Q: How does a binder grip a largely helical surface where acidic and basic side chains lie among nonpolar ones? Covering a charge costs it contact with water, so the binder has to offer something in return. The target is RAM2, the alpha subunit of protein farnesyltransferase/geranylgeranyltransferase type-1 from Saccharomyces cerevisiae, and the binder is a nanobody.

Target sequence: MEEYDYSDVKPLPIETDLQDELCRIMYTEDYKRLMGLARALISLNELSPRALQLTAEIIDVAPAFYTIWNYRFNIVRHMMSESEDTVLYLNKELDWLDEVTLNNPKNYQIWSYRQSLLKLHPSPSFKRELPILKLMIDDDSKNYHVWSYRKWCCLFFSDFQHELAYASDLIETDIYNNSAWTHRMFYWVNAKDVISKVELADELQFIMDKIQLVPQNISPWTYLRGFQELFHDRLQWDSKVVDFATTFIGDVLSLPIGSPEDLPEIESSYALEFLAYHWGADPCTRDNAVKAYSLLAIKYDPIRKNLWHHKINNLN

Starting nanobody: EVQLVESGGGLVQAGGSLRLFCAASKFVFKVWAMAWLRQAPGKRREWVATIRSEGSTYYADSVKDRFTISRDNAKNTVSLQMNSLKPEDTAIYFCARDFTTPDDALGTFFQTWGQGTQVTVSS

A: Comparing variants shows which side chains suit that surface. Every structure and change in binding here is computed from modelled interfaces rather than measured. Numbering runs sequentially along each chain, not by an antibody scheme, and all edits are to the binder.

Q: The first variant pairs W32->V in CDR1 with D104->Q in CDR3. Is it a better binder than the start?

A: The start has no reliably placed pose, so neither old residue has known contacts. The variant is predicted to be a poorer binder. Its placement is uncertain too, leaving the loss unexplained, and the start remains the current lead.

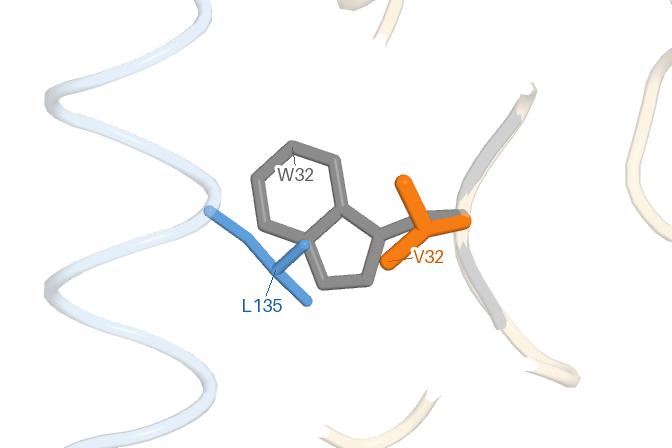
W32->V near target L135, with the old binder laid onto the new pose, the old side chain gray, the new one orange and the target residue blue. Throughout, dashed lines are the polar contacts of just the one model drawn; a bond that most other predictions lack is treated as absent in the text.

Q: Is binding preserved, improved or reduced following T101->M and F109->M, both in CDR3 and likewise without known partners?

A: Reduced, in the prediction. Again no dependable pose emerges, and neither edit can be blamed alone. Both are dropped.

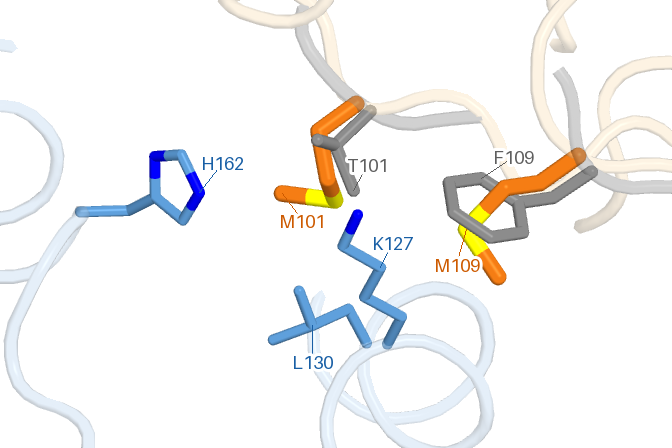
T101->M and F109->M with target K127, L130 and H162.

Q: How does a variant with F99->L and F109->E, replacing two CDR3 rings whose contacts are unknown, stack up against the current lead?

A: Far ahead of it in predicted binding, and the nanobody now takes a defined position. Binder L99 grazes target K127 and R128, while binder E109 lightly touches K127. A smaller nonpolar group and an acid plausibly suit this basic patch better than two phenylalanines, though this variant cannot divide the credit. It becomes the current lead.

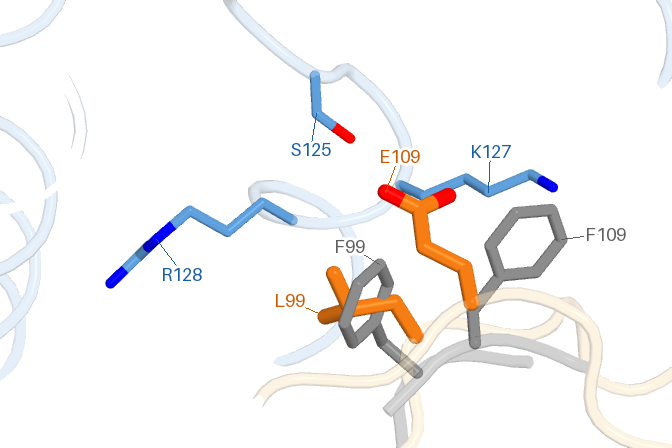
F99->L and F109->E with target S125, K127 and R128.

Q: D103 in CDR3 only brushes target H162. Does D103->V reduce binding?

A: No, computed binding holds. The valine rests against H162, binder L99 settles against target R128, and binder T101 hydrogen-bonds to H162. However, binder E1 comes near target E2, and that repulsion may offset the gains. The edit is not kept.

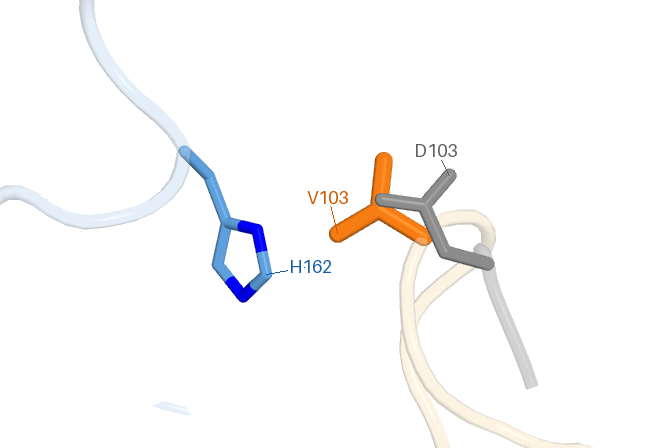
D103->V with target H162.

Q: W32 in CDR1 lies against target R128 and P131. Should W32->M be avoided?

A: Yes, predicted binding drops sharply, and the pose becomes uncertain. Tryptophan offers a broad, flat face to proline and arginine, which a thin, flexible methionine probably cannot replace. W32 stays.

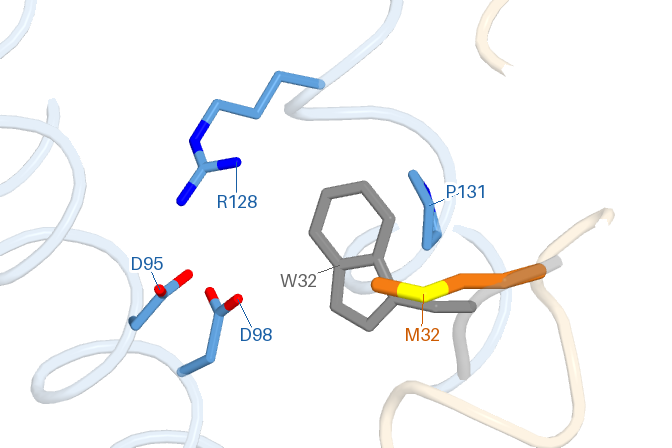
W32->M with target D95, D98, R128 and P131.

Q: In CDR3, D104 has no consistent partner and E109 just reaches target K127. What happens when the binder carries D104->N and E109->F?

A: Binding is expected to deteriorate greatly, and no trustworthy pose remains. Each edit removes a negative charge, which may weaken attraction to the target's basic patch, but their effects are not separated. The current lead keeps both acids.

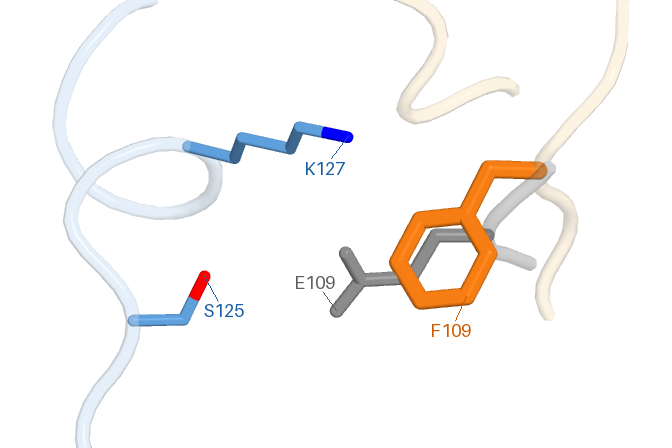
E109->F with target S125 and K127.

Q: Returning to binder D103 and its faint contact with target H162, is the D103->L version a better binder than the current lead?

A: No, they are predicted to be on par. Leucine sits against H162, binder L99 against target K127 and R128, and binder E1 against target L88, while binder T101 loses its contact with K127. As with valine, nonpolar contact with H162 seems insufficient for a net gain. The edit is set aside.

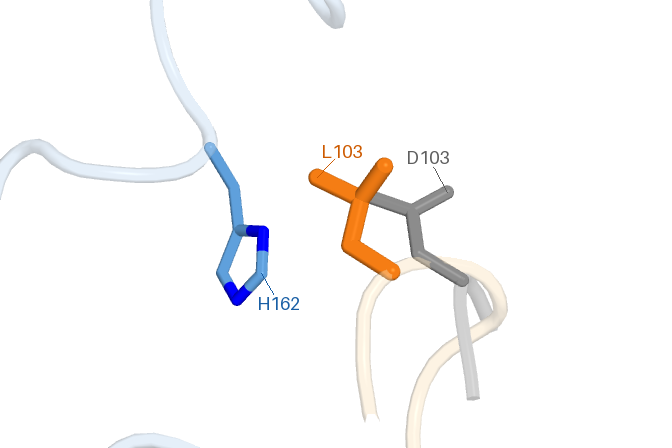
D103->L with target H162.

Q: F27 in CDR1 rests on target D95. Is binding preserved, improved or reduced following F27->Y?

A: Greatly reduced, according to the model, which can no longer place the binder reliably. Tyrosine adds only a hydroxyl, which might crowd the interface or be buried without a partner, but there are no contacts to confirm either idea. F27 is retained.

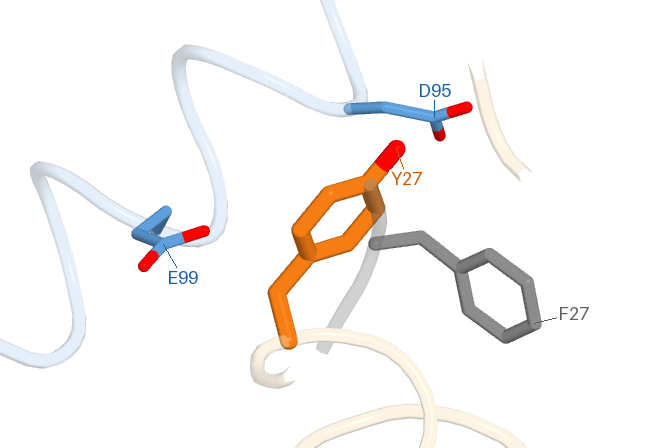
F27->Y with target D95 and E99.

Q: D103->Y also replaces the aspartate that skims target H162. How does this variant stack up against the current lead?

A: Far ahead of it, as modelled. Tyrosine lies across target H162, A165, Y166 and D169 and hydrogen-bonds to D169. Binder D104 gains a hydrogen bond to H162, while binder T101 loses its contact with target K127. Valine and leucine also remove the charge without benefit, so the gain likely comes from the ring's reach along the helix and its polar tip. This variant becomes the current lead.

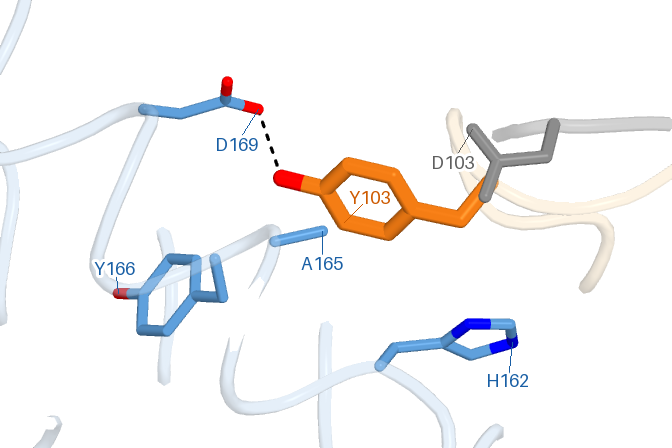
D103->Y with target H162, A165, Y166 and D169.

Q: V31 in CDR1 nestles against target P131 and L135. Does V31->L reduce binding?

A: No, predicted binding holds. Leucine keeps both partners and also reaches target D98 and I132. There appears to be room for it, but the contacts do not explain why touching more brings no gain. The current lead keeps V31.

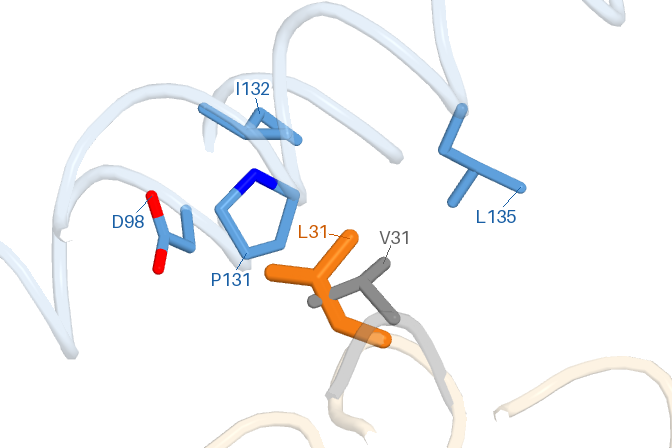
V31->L with target D98, P131, I132 and L135.

Q: Q111 in CDR3 makes glancing contact with target N91 and R128. Should Q111->E be avoided?

A: Not necessarily; it is neutral in the prediction. The glutamate forms a salt bridge with R128, and binder E1 meets target K92. The bridge may only repay the cost of drawing its charges out of water. The edit is not carried forward.

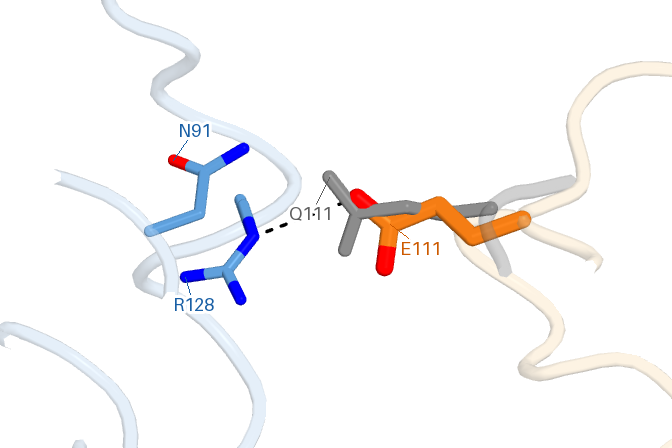
Q111->E with target N91 and R128.

Q: What happens to binding when that same glutamine, loosely touching target N91 and R128, takes the edit Q111->W?

A: It probably improves, going by the model. Tryptophan fits against target N91, S125 and R128, and Q3 in the binder's framework gains a hydrogen bond to target D95. Covering this patch with a broad ring seems more useful than pairing a charge with it. W111 joins the current lead.

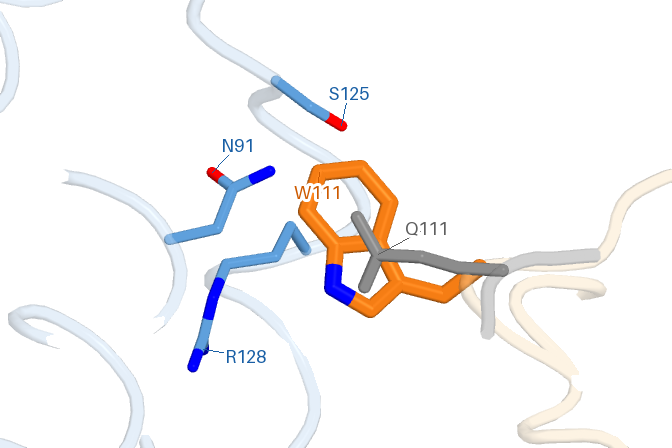
Q111->W with target N91, S125 and R128.

Q: Binder Y103 spans target H162, A165, Y166 and D169, with a hydrogen bond to D169. Is the Y103->S version a better binder?

A: No, it is predicted to be a poorer one. Serine hydrogen-bonds to H162 but gives up the other contacts, and binder D104 loses its own bond to that histidine. A hydroxyl on a short side chain apparently cannot stand in for one carried on a ring. Y103 stays.

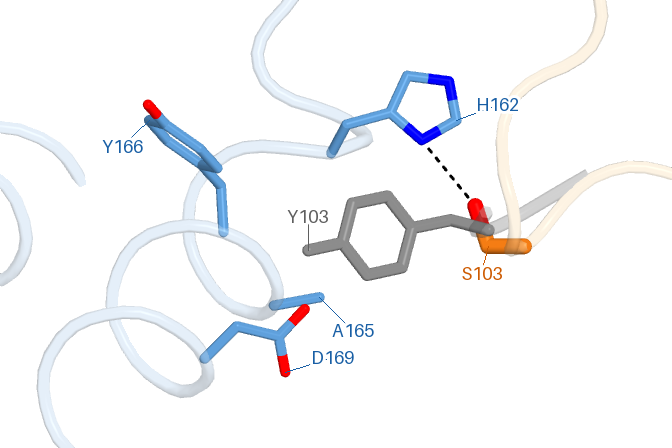
Y103->S with target H162, A165, Y166 and D169.

Q: V28 in CDR1 sits against target D98 and E99. Is binding preserved, improved or reduced following V28->R?

A: Predicted binding is sharply reduced, and the binder has no clear placement. Arginine looks like a natural partner for two acids, but it may be too long for the space valine occupies. Without a reliable pose that remains a guess. The edit is dropped.

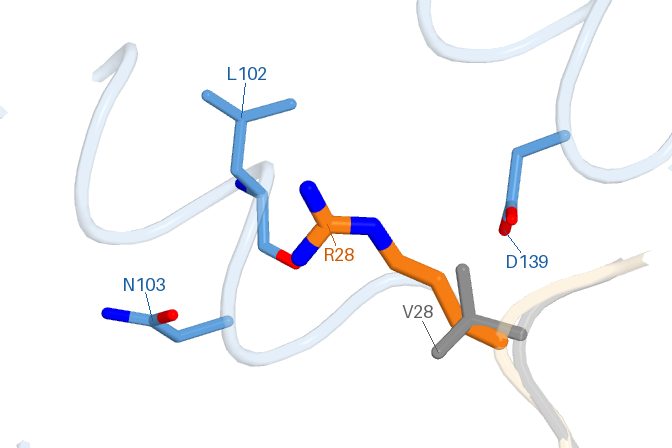
V28->R with target L102, N103 and D139, the old binder laid onto the new pose.

Q: Which design ranks best overall?

A: The one carrying F99->L, D103->Y, F109->E and Q111->W. It is predicted to bind far better than the start, and its interface is modelled with confidence.

Final nanobody: EVQLVESGGGLVQAGGSLRLFCAASKFVFKVWAMAWLRQAPGKRREWVATIRSEGSTYYADSVKDRFTISRDNAKNTVSLQMNSLKPEDTAIYFCARDLTTPYDALGTEFWTWGQGTQVTVSS

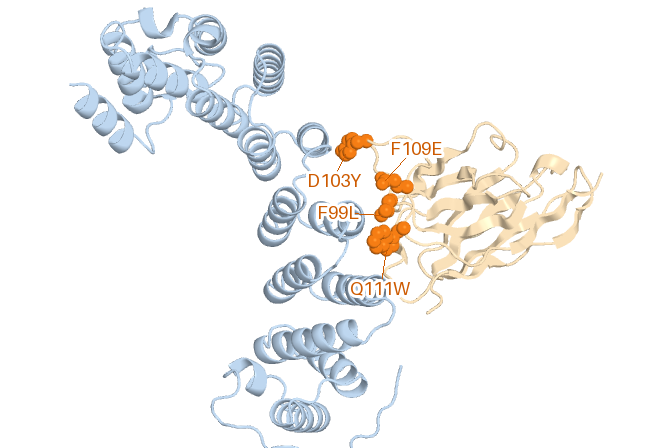
The whole final complex, with the target pale blue, the binder pale orange and the side chains that differ from the start as orange spheres.

Q: What does this target want from a binder?

A: The predictions favor aromatic rings laid against its surface. In CDR1, that means F27 on target D95 and W32 on target R128 and P131. In CDR3, it means Y103 reaching from target H162 to a hydrogen bond with D169, and W111 over target N91, S125 and R128.

Smaller nonpolar side chains fill in between: binder V28 by target D98 and E99, valine or leucine at binder position 31 by target P131 and L135, and binder L99 by target K127. In the final model, binder D104 and E109 both form salt bridges with K127, although edits at binder positions 99, 104 and 109 are never assessed singly. Target D95 takes a salt bridge from binder R97 and a hydrogen bond from binder Q3, with R97 also lying near the like charge of target R128.

The predictions argue against shrinking binder W32 or Y103, adding a hydroxyl to F27, putting arginine at position 28, or removing the acids at 104 and 109 together. They also caution against counting on an extra contact or salt bridge, since either can leave computed binding level.